Researcher: The target is a bacterial enamine/imine deaminase, with this sequence: MSRRTVNASNAAAVGPYSHATWAGDLLFCSGQTPLDPSNGKLVDGNVADQTRQCFDNLFQVLEAAGLEPDDVVSVNVYLTDMDDFAQMNEIYATRFSSPYPARTTIGCASLPLGARIEIGLTAKRHS

The starting nanobody, numbered sequentially along its chain, is: DVQLVESGGGLVQPGGSLRLSCAASESIFSGNNMAWYRQGPGEQRELVAVITHSGNTDYADSVKGRFTISRDNAKNMVYLLMSNLRPEDTAVYYCNRLYGRPWGQGTQVTVSS

The predicted pose of the binder on its target:
């Protein structure tokens, strides 16, 4: 089986998954924790800082795929504490233009590496 | 025809201030997040500030605490107040809706001693 995959720079650090895969015109991006690609560790800041880093990581994957944030059609946000929703949402609002992608936000028990947030998305190629 | 007009650039000494202005057509401005970008000599264009339609803001790390984005929804205007300017802030500055195209002509900011 040959999947069409996308990996941003420093892809050698991923586990048994790609940063994204194509299915026709749809790009399915793996969830991103707020991992700083320069040192391989989660950023130390608050949930706003972690939300920024998640989007920075995802937008690098979009760029590697030749896409832009306006191409995003669906976003999943995972929080370990729903009290963080407002801070997450303040940063989220600055990352997309109207009309906004679909979004699901849920609380979960835990995330990899002890992250407070993880974000995944699906985008569509413009043709 | 002309949908974005940036102005307010100029030559300024390090530590100085400038206020950039952007007049946008209603179709670009109304209901949209607005942004300032800059492109230095030989550099890629980078996002420096965003203001949402409701007034929330975010900034690139390189300008936090020194630049302030604001908007006047009644006049379809976006502003960038730049304080404590440094030589590395030298660039052509562009405004648009967030991720918008096409670009205006921009306004040149030059910071030199």
């Amino acid at each position: 089986m040959s999947r069409r995959t996308v990996n941003a720079s420093n892809a050698a650090a991923v586990g048994p998954y790609s940063h994204a895969t194509w299915a026709g015109d749809l790009l399915f991006c793996s969830g991103q924790t707020p991992l700083d690609p320069s040192n391989g560790k989660l950023v130390d800041g608050n949930v706003a800082d972690q939300t920024r880093q998640c989007f920075d990581n995802l937008f690098q994957v979009l760029e590697a795929a030749g896409l832009e944030p306006d191409d995003v059609v669906s976003v999943n946000v995972y929080l370990t504490d729903m009290d963080d929703f407002a801070q997450m949402n303040e940063i989220y609002a600055t990352r997309f233009s109207s009309p906004y992608p679909a979004r699901t936000t849920i609380g979960c028990a835990s995330l990899p590496l002890g992250a407070r947030i993880e974000i995944g998305l699906t985008a569509k190629r413009h043709s | 025809d002309v949908q974005l007009v940036e102005s307010g650039g100029g030559l300024v000494q390090p530590g100085g201030s400038l206020r950039l202005s952007c007049a946008a057509s209603e179709s670009i401005f109304s209901g949209n997040n607005m942004a300032w970008y800059r492109q230095g000599p030989g550099e890629q264009r980078e996002l420096v500030a965003v203001i949402t339609h409701s007034g929330n803001t975010d900034y690139a790390d390189s300008v936090k605490g020194r630049f302030t984005i604001s908007r006047d929804n009644a006049k379809n205007m976006v502003y960038l107040l730049m304080s404590n300017l440094r030589p590395e802030d030298t660039a052509v500055y562009y405004c648009n809706r967030l991720y918008g195209r096409p670009w205006g002509q921009g306004t040149q900011v030059t910071v030199s001693s």

Modeller: All structures and outcomes here come from computer prediction, and none from an assay.

Researcher: Following N56L in the binder's CDR2, how does binding compare with the starting design?

Modeller: It is predicted to bind better. N56 only grazes the target's E90 and A93, whereas leucine rests against E90. A nonpolar side chain may suit the hydrocarbon stretch of that glutamate. This mutant becomes the reference, the best design so far.

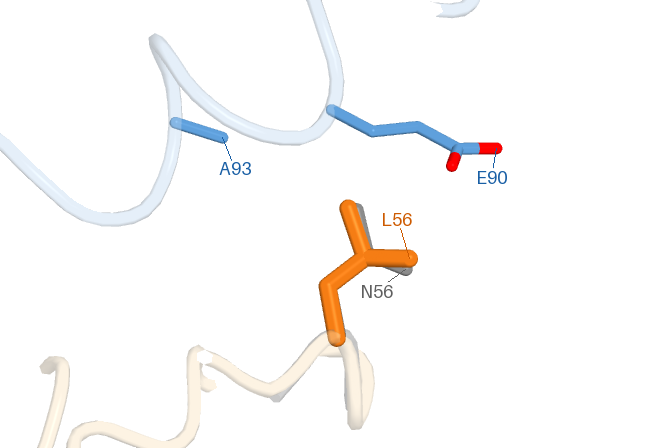
N56L beside target E90 and A93, with the old side chain gray, the new one orange and the target's residues blue. The close-ups each come from a single predicted structure, whose polar contacts are dashed; the text counts only contacts that most of the models share.

Researcher: Would N33V, in CDR1, impair recognition of the target?

Modeller: Yes, severely, by prediction. N33 hydrogen-bonds to the backbone of target A93 and F96, which a valine side chain cannot do. The mutant has no reliable placement, so this particular reference may depend on those bonds. We keep N33.

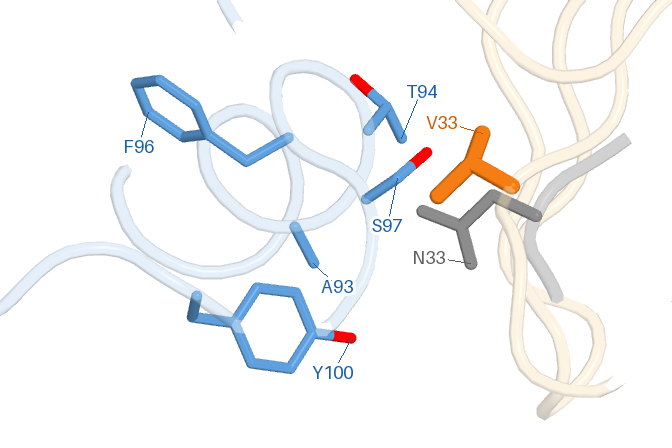
N33V near target A93, T94, F96 and S97.

Researcher: How do T52N and T57S, together in CDR2, affect the binder?

Modeller: The pair probably underperforms the reference by a wide margin. Binder T52 lies against the target's helical A93 and T94, while T57 just brushes T94. Both mutations remove a methyl group, possibly loosening the fit, but no dependable complex emerges and I cannot separate their effects. Neither is kept.

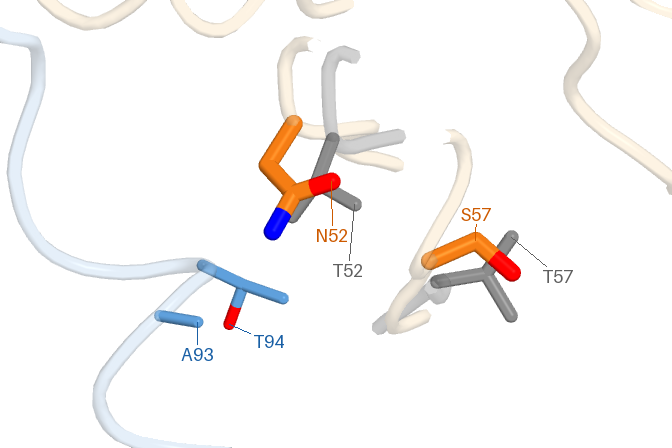
T52N and T57S beside target A93 and T94.

Researcher: Does D58N, in CDR2, retain, exceed or fall short of the reference's binding?

Modeller: It is predicted to fall far short. D58 sits against target R52 and T94 and forms salt bridges with R52 and R95, both on helices. Asparagine is similar in size but neutral, and the binder's position becomes uncertain. I infer that charge is part of what this site needs. D58 stays.

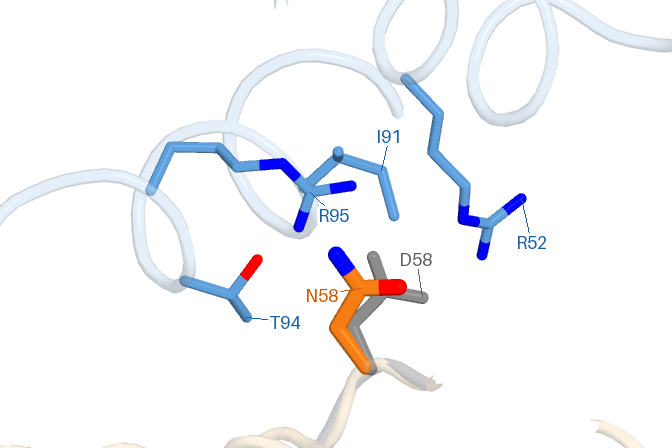
D58N laid onto the earlier design's pose, near target R52, I91, T94 and R95.

Researcher: With L56F in CDR2 and Y99K in CDR3, how does binding compare?

Modeller: It is modelled as much worse. Binder Y99 contacts target P69, D70, R95 and F96 and hydrogen-bonds to the R95 backbone. Lysine instead lies along target D70 and S97, bonding to the backbone of D70 and S98, while F56 touches T94 as well as E90.

The pose shifts, bringing the binder's D61 near the like-charged target D49 and breaking binder L98's backbone bond to target S97. The new contacts may not make up for the lost ring, though either mutation could be responsible. Both are dropped.

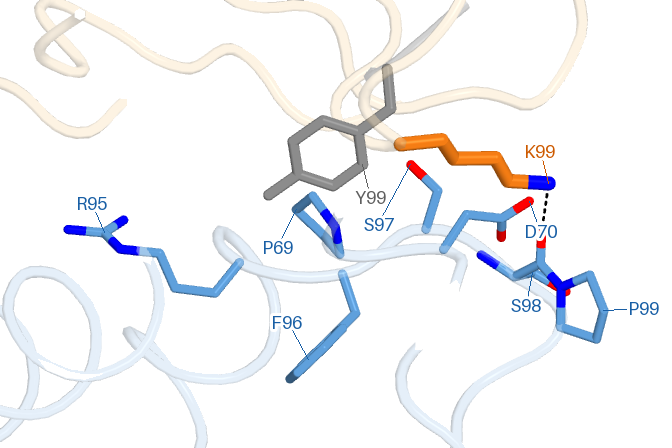
Y99K among target P69, D70, R95, F96, S97 and S98.

Researcher: Would V50W in CDR2, with L98F and R101M in CDR3, impair recognition?

Modeller: Yes, a large loss is predicted. Binder V50 touches target T94, L98 lies against R95 and F96 with a backbone bond to S97, and R101 forms a salt bridge with E68 in a target loop. Larger rings could crowd the interface, and methionine removes the charge, but the complex is too uncertain to tell which matters. The reference stands.

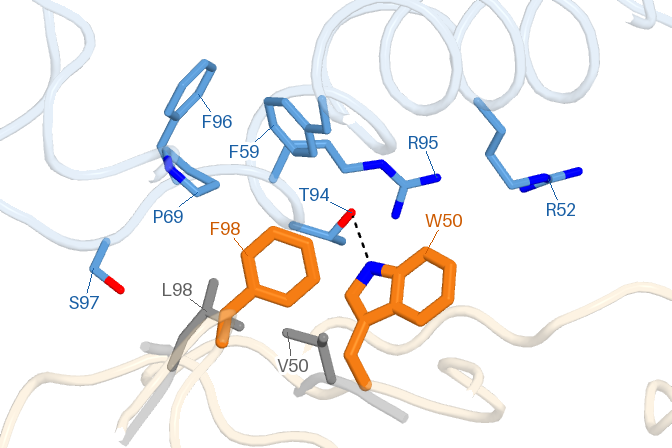
L98F and V50W near target R52, F59, P69, T94, R95 and F96.

Researcher: What is the effect of N32K in CDR1 with H53S in CDR2?

Modeller: The mutant probably outperforms the reference. N32 has no lasting contact, whereas lysine forms a salt bridge with target D70. H53 skims target Y100, and serine makes no consistent contact.

The pose also moves. Binder N33 trades its bond to the A93 backbone for one to T94 and gains a backbone bond to S97, while L56 moves from E90 to T94 and T52 leaves A93. The new charge pair is a plausible cause, though the mutations come together. Both enter the reference.

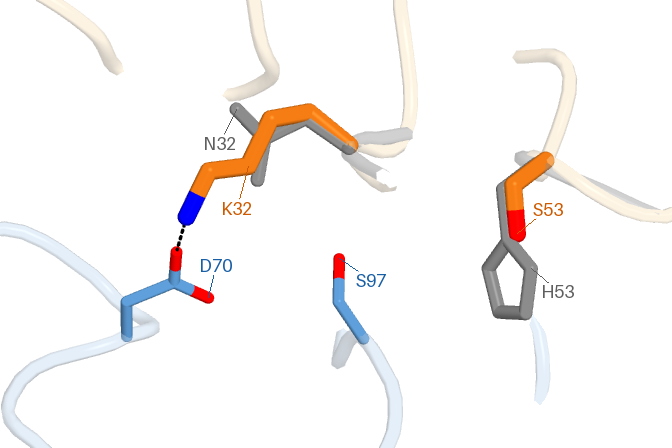
N32K and H53S, with the old binder laid onto the new pose and target D70 and S97 drawn.

Researcher: Does N33V in CDR1, with S53A and S54G in CDR2, retain, exceed or fall short of that?

Modeller: It is predicted to exceed it. Valine gives up N33's side-chain hydrogen bonds to target T94, F96 and S97, but nestles against T94 and F96 and keeps the backbone bond to S97. Binder positions 53 and 54 make no regular contact before or after, and V50 loses touch with T94.

N33V was very costly earlier, so its surroundings seem to matter: the shifted pose or the altered CDR2 may let a nonpolar contact replace polar ones. All three are carried forward, with no credit to any one alone.

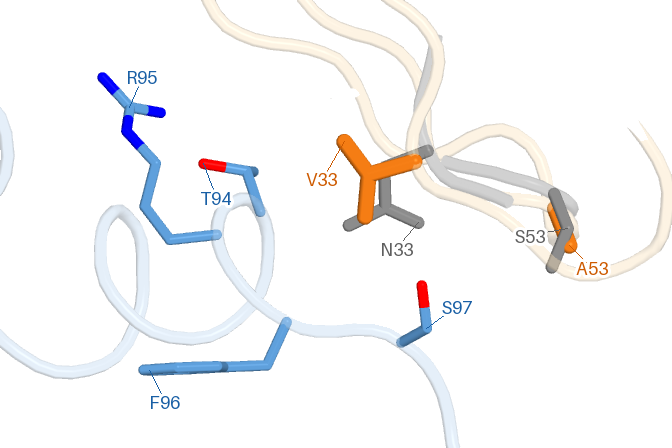
N33V and S53A, shown with target T94, R95, F96 and S97.

Researcher: Following V33E, D58E and L98Y, one in each CDR, how does the binder compare?

Modeller: It is expected to bind far worse. V33E puts a charge where valine meets target T94 and F96, D58E lengthens the acid between R52 and R95, and L98Y adds bulk against R95. Any could disturb the fit, and the binder finds no settled position. None is kept.

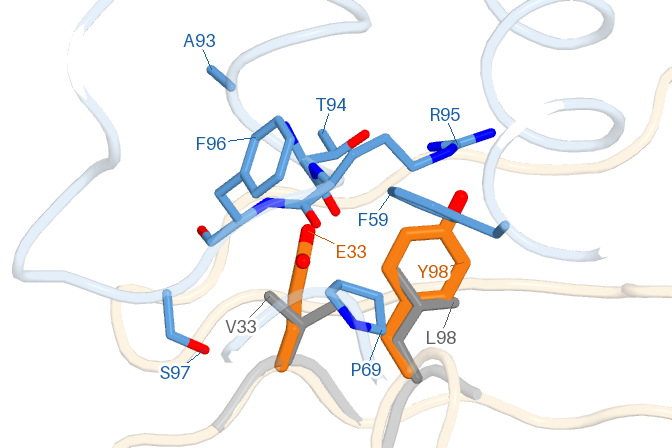
V33E and L98Y laid onto the earlier design's pose, near target F59, P69, T94, R95 and F96.

Researcher: Would T52V and L56F in CDR2, with R101Y in CDR3, impair recognition?

Modeller: Yes, it is predicted to weaken. Binder V52 meets target T94 as threonine does, and position 56 stays marginal with either side chain. R101 by now only skirts target E63, G66 and E68, and tyrosine just reaches E68. Losing a positive charge near acids might cost something, but these contacts give no clear explanation. The reference is unchanged.

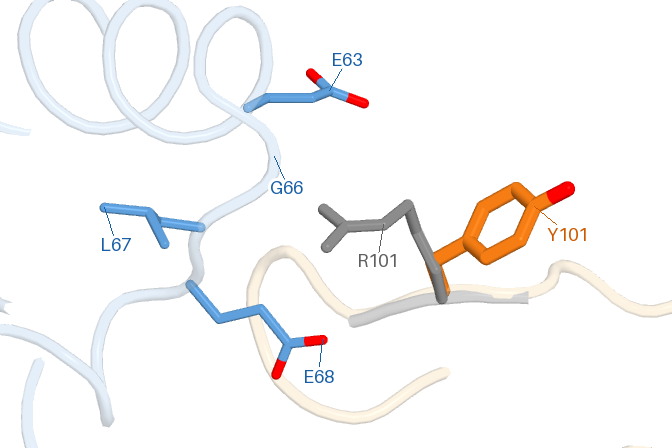
R101Y near target E63, G66, L67 and E68.

Researcher: How does D58Y alone affect the binder?

Modeller: It probably underperforms the reference badly. Tyrosine cannot reproduce aspartate's salt bridges to target R52 and R95, and it brings a large ring beside T94. No trustworthy pose results, so we keep D58.

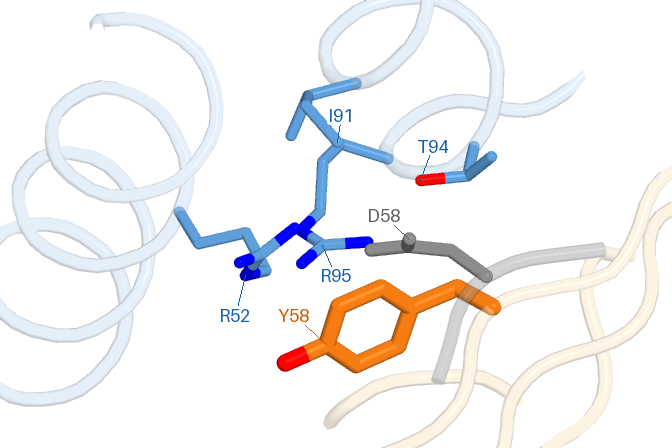
D58Y beside target R52, I91, T94 and R95.

Researcher: Does T52L in CDR2 with L98A in CDR3 retain, exceed or fall short of the reference?

Modeller: It falls far short in the prediction. Binder T52 rests on target T94, where leucine may be too large, and L98 rests on R95, which alanine may be too short to reach. Without a credible complex, both remain guesses. Neither is adopted.

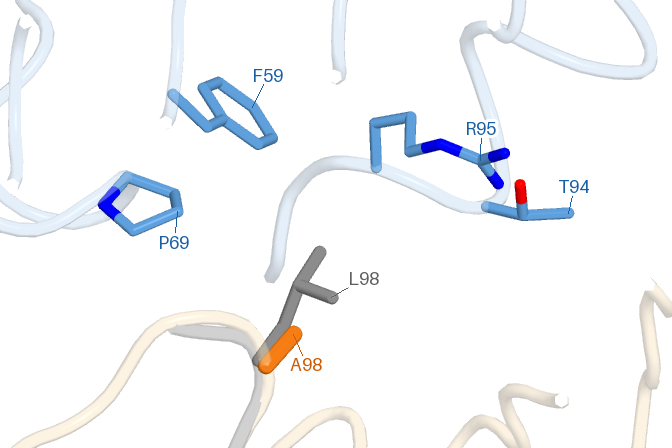
L98A near target F59, P69, T94 and R95.

Researcher: Following D58F, how does binding compare?

Modeller: It is computed to be much worse, again with no reliable placement. Aromatic rings can stack with arginine, but here that apparently cannot replace D58's salt bridges to target R52 and R95. The reference holds.

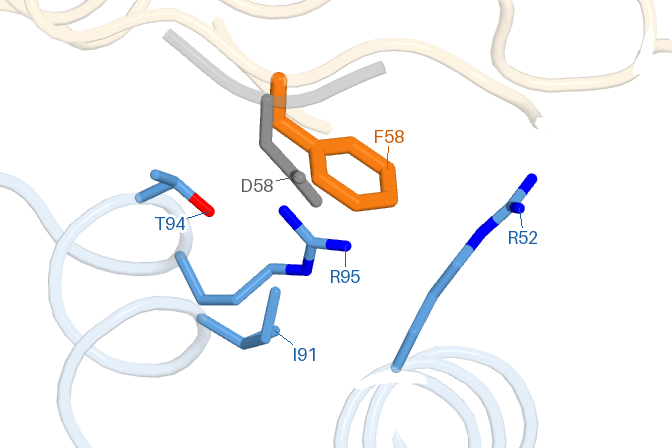
D58F beside target R52, I91, T94 and R95.

Researcher: Would L56Y, D58S and Y59T, all in CDR2, impair recognition?

Modeller: Yes, heavily, according to the prediction, which leaves the pose unresolved. Binder L56 lightly touches target A93 and T94, and Y59 lightly touches R52. Serine removes D58's charge, making it the likeliest cause given the single mutants there, though it is not isolated. All three are discarded.

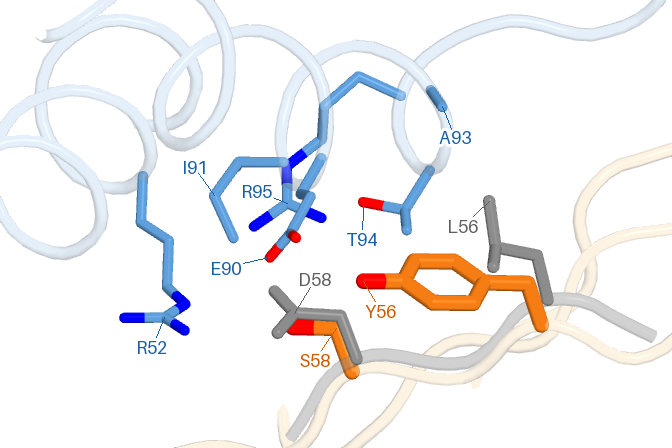
D58S and L56Y near target R52, E90, A93, T94 and R95.

Researcher: What does D58E do by itself?

Modeller: It probably underperforms the reference by a lot. Yet glutamate keeps the salt bridges to target R52 and R95, still lies against R52 and T94, and also reaches I91. The contacts do not explain the loss. Perhaps the longer, more flexible side chain fits less well, so that the site needs aspartate's length as well as its charge. D58 remains.

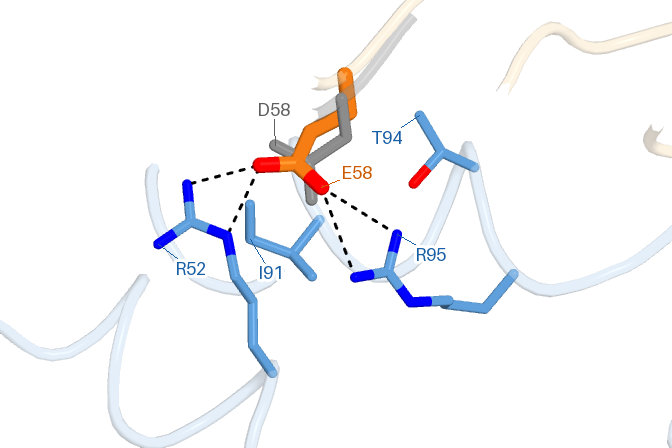
D58E beside target R52, I91, T94 and R95.

Researcher: Does K32L, in CDR1, retain, exceed or fall short of the reference?

Modeller: It is predicted to fall short. The salt bridge to target D70 disappears, and leucine only brushes S97. This single change supports the idea that lysine's charge contributes, so K32 is kept.

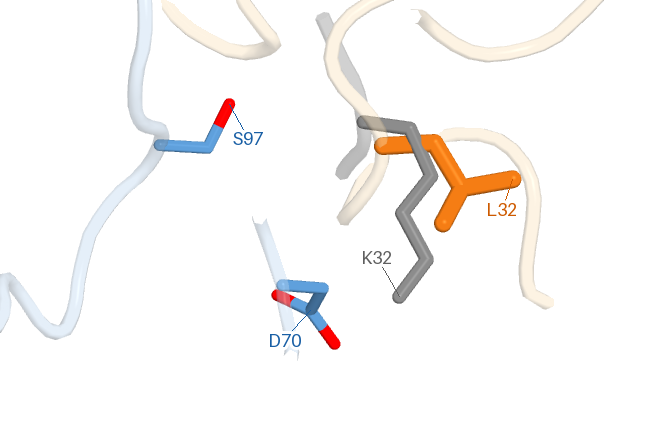
K32L near target D70 and S97.

Researcher: With L56F in CDR2 and Y99F in CDR3, how does binding compare?

Modeller: It is predicted to be far worse. F56 loses leucine's faint contact with target A93 and T94. Binder F99 still lies against target F59 and P69, as tyrosine does, and adds Q60. The missing hydroxyl might matter, but no lost hydrogen bond shows that, and L56F may share the blame. Both are dropped.

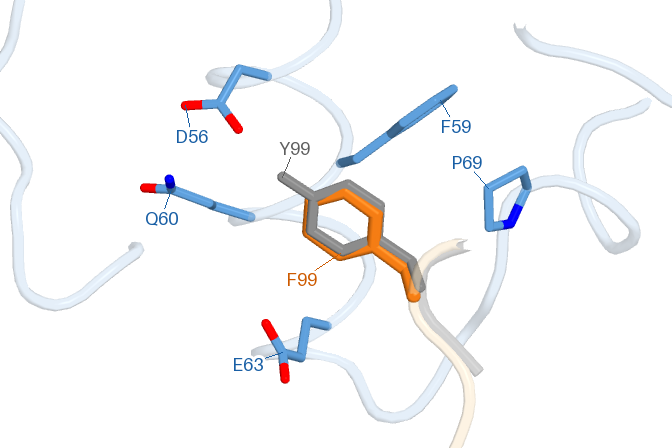
Y99F among target D56, F59, Q60, E63 and P69.

Researcher: Which design is best overall?

Modeller: The one carrying N32K, N33V, H53A, S54G and N56L. It is predicted to bind far better than the start, with a confidently modelled interface. Its sequence is: DVQLVESGGGLVQPGGSLRLSCAASESIFSGKVMAWYRQGPGEQRELVAVITAGGLTDYADSVKGRFTISRDNAKNMVYLLMSNLRPEDTAVYYCNRLYGRPWGQGTQVTVSS

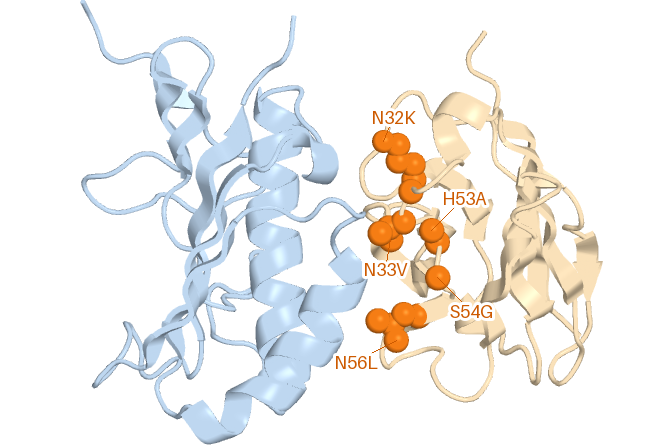
The final complex, with the target pale blue, the binder pale orange and side chains that differ from the start as orange spheres.

Researcher: What does this target want from a binder?

Modeller: The predictions favor charged partners around a close fit to target T94, R95 and F96. The clearest preference is aspartate at binder position 58, bridging target R52 and R95, followed by lysine at 32 facing D70. The binder's R97 also pairs with target E68, although it is never varied.

Between these, they favor compact side chains at binder 33 and 52 against T94, with valine at 33 succeeding only alongside the other CDR1 and CDR2 changes. Leucine at 98 covers R95, and tyrosine at 99 meets F59 and P69, though mutations at those two positions always come with others. Leucine is preferred to asparagine at 56, but ends up at the margin.

The predictions argue against replacing D58, even with glutamate, or removing the charge at 32. Less certainly, they disfavor new aromatic bulk at 50, 56 or 98. The binder's framework D61 and K64 remain near like charges, target D49 and R52 respectively, and whether relieving that would help is untested.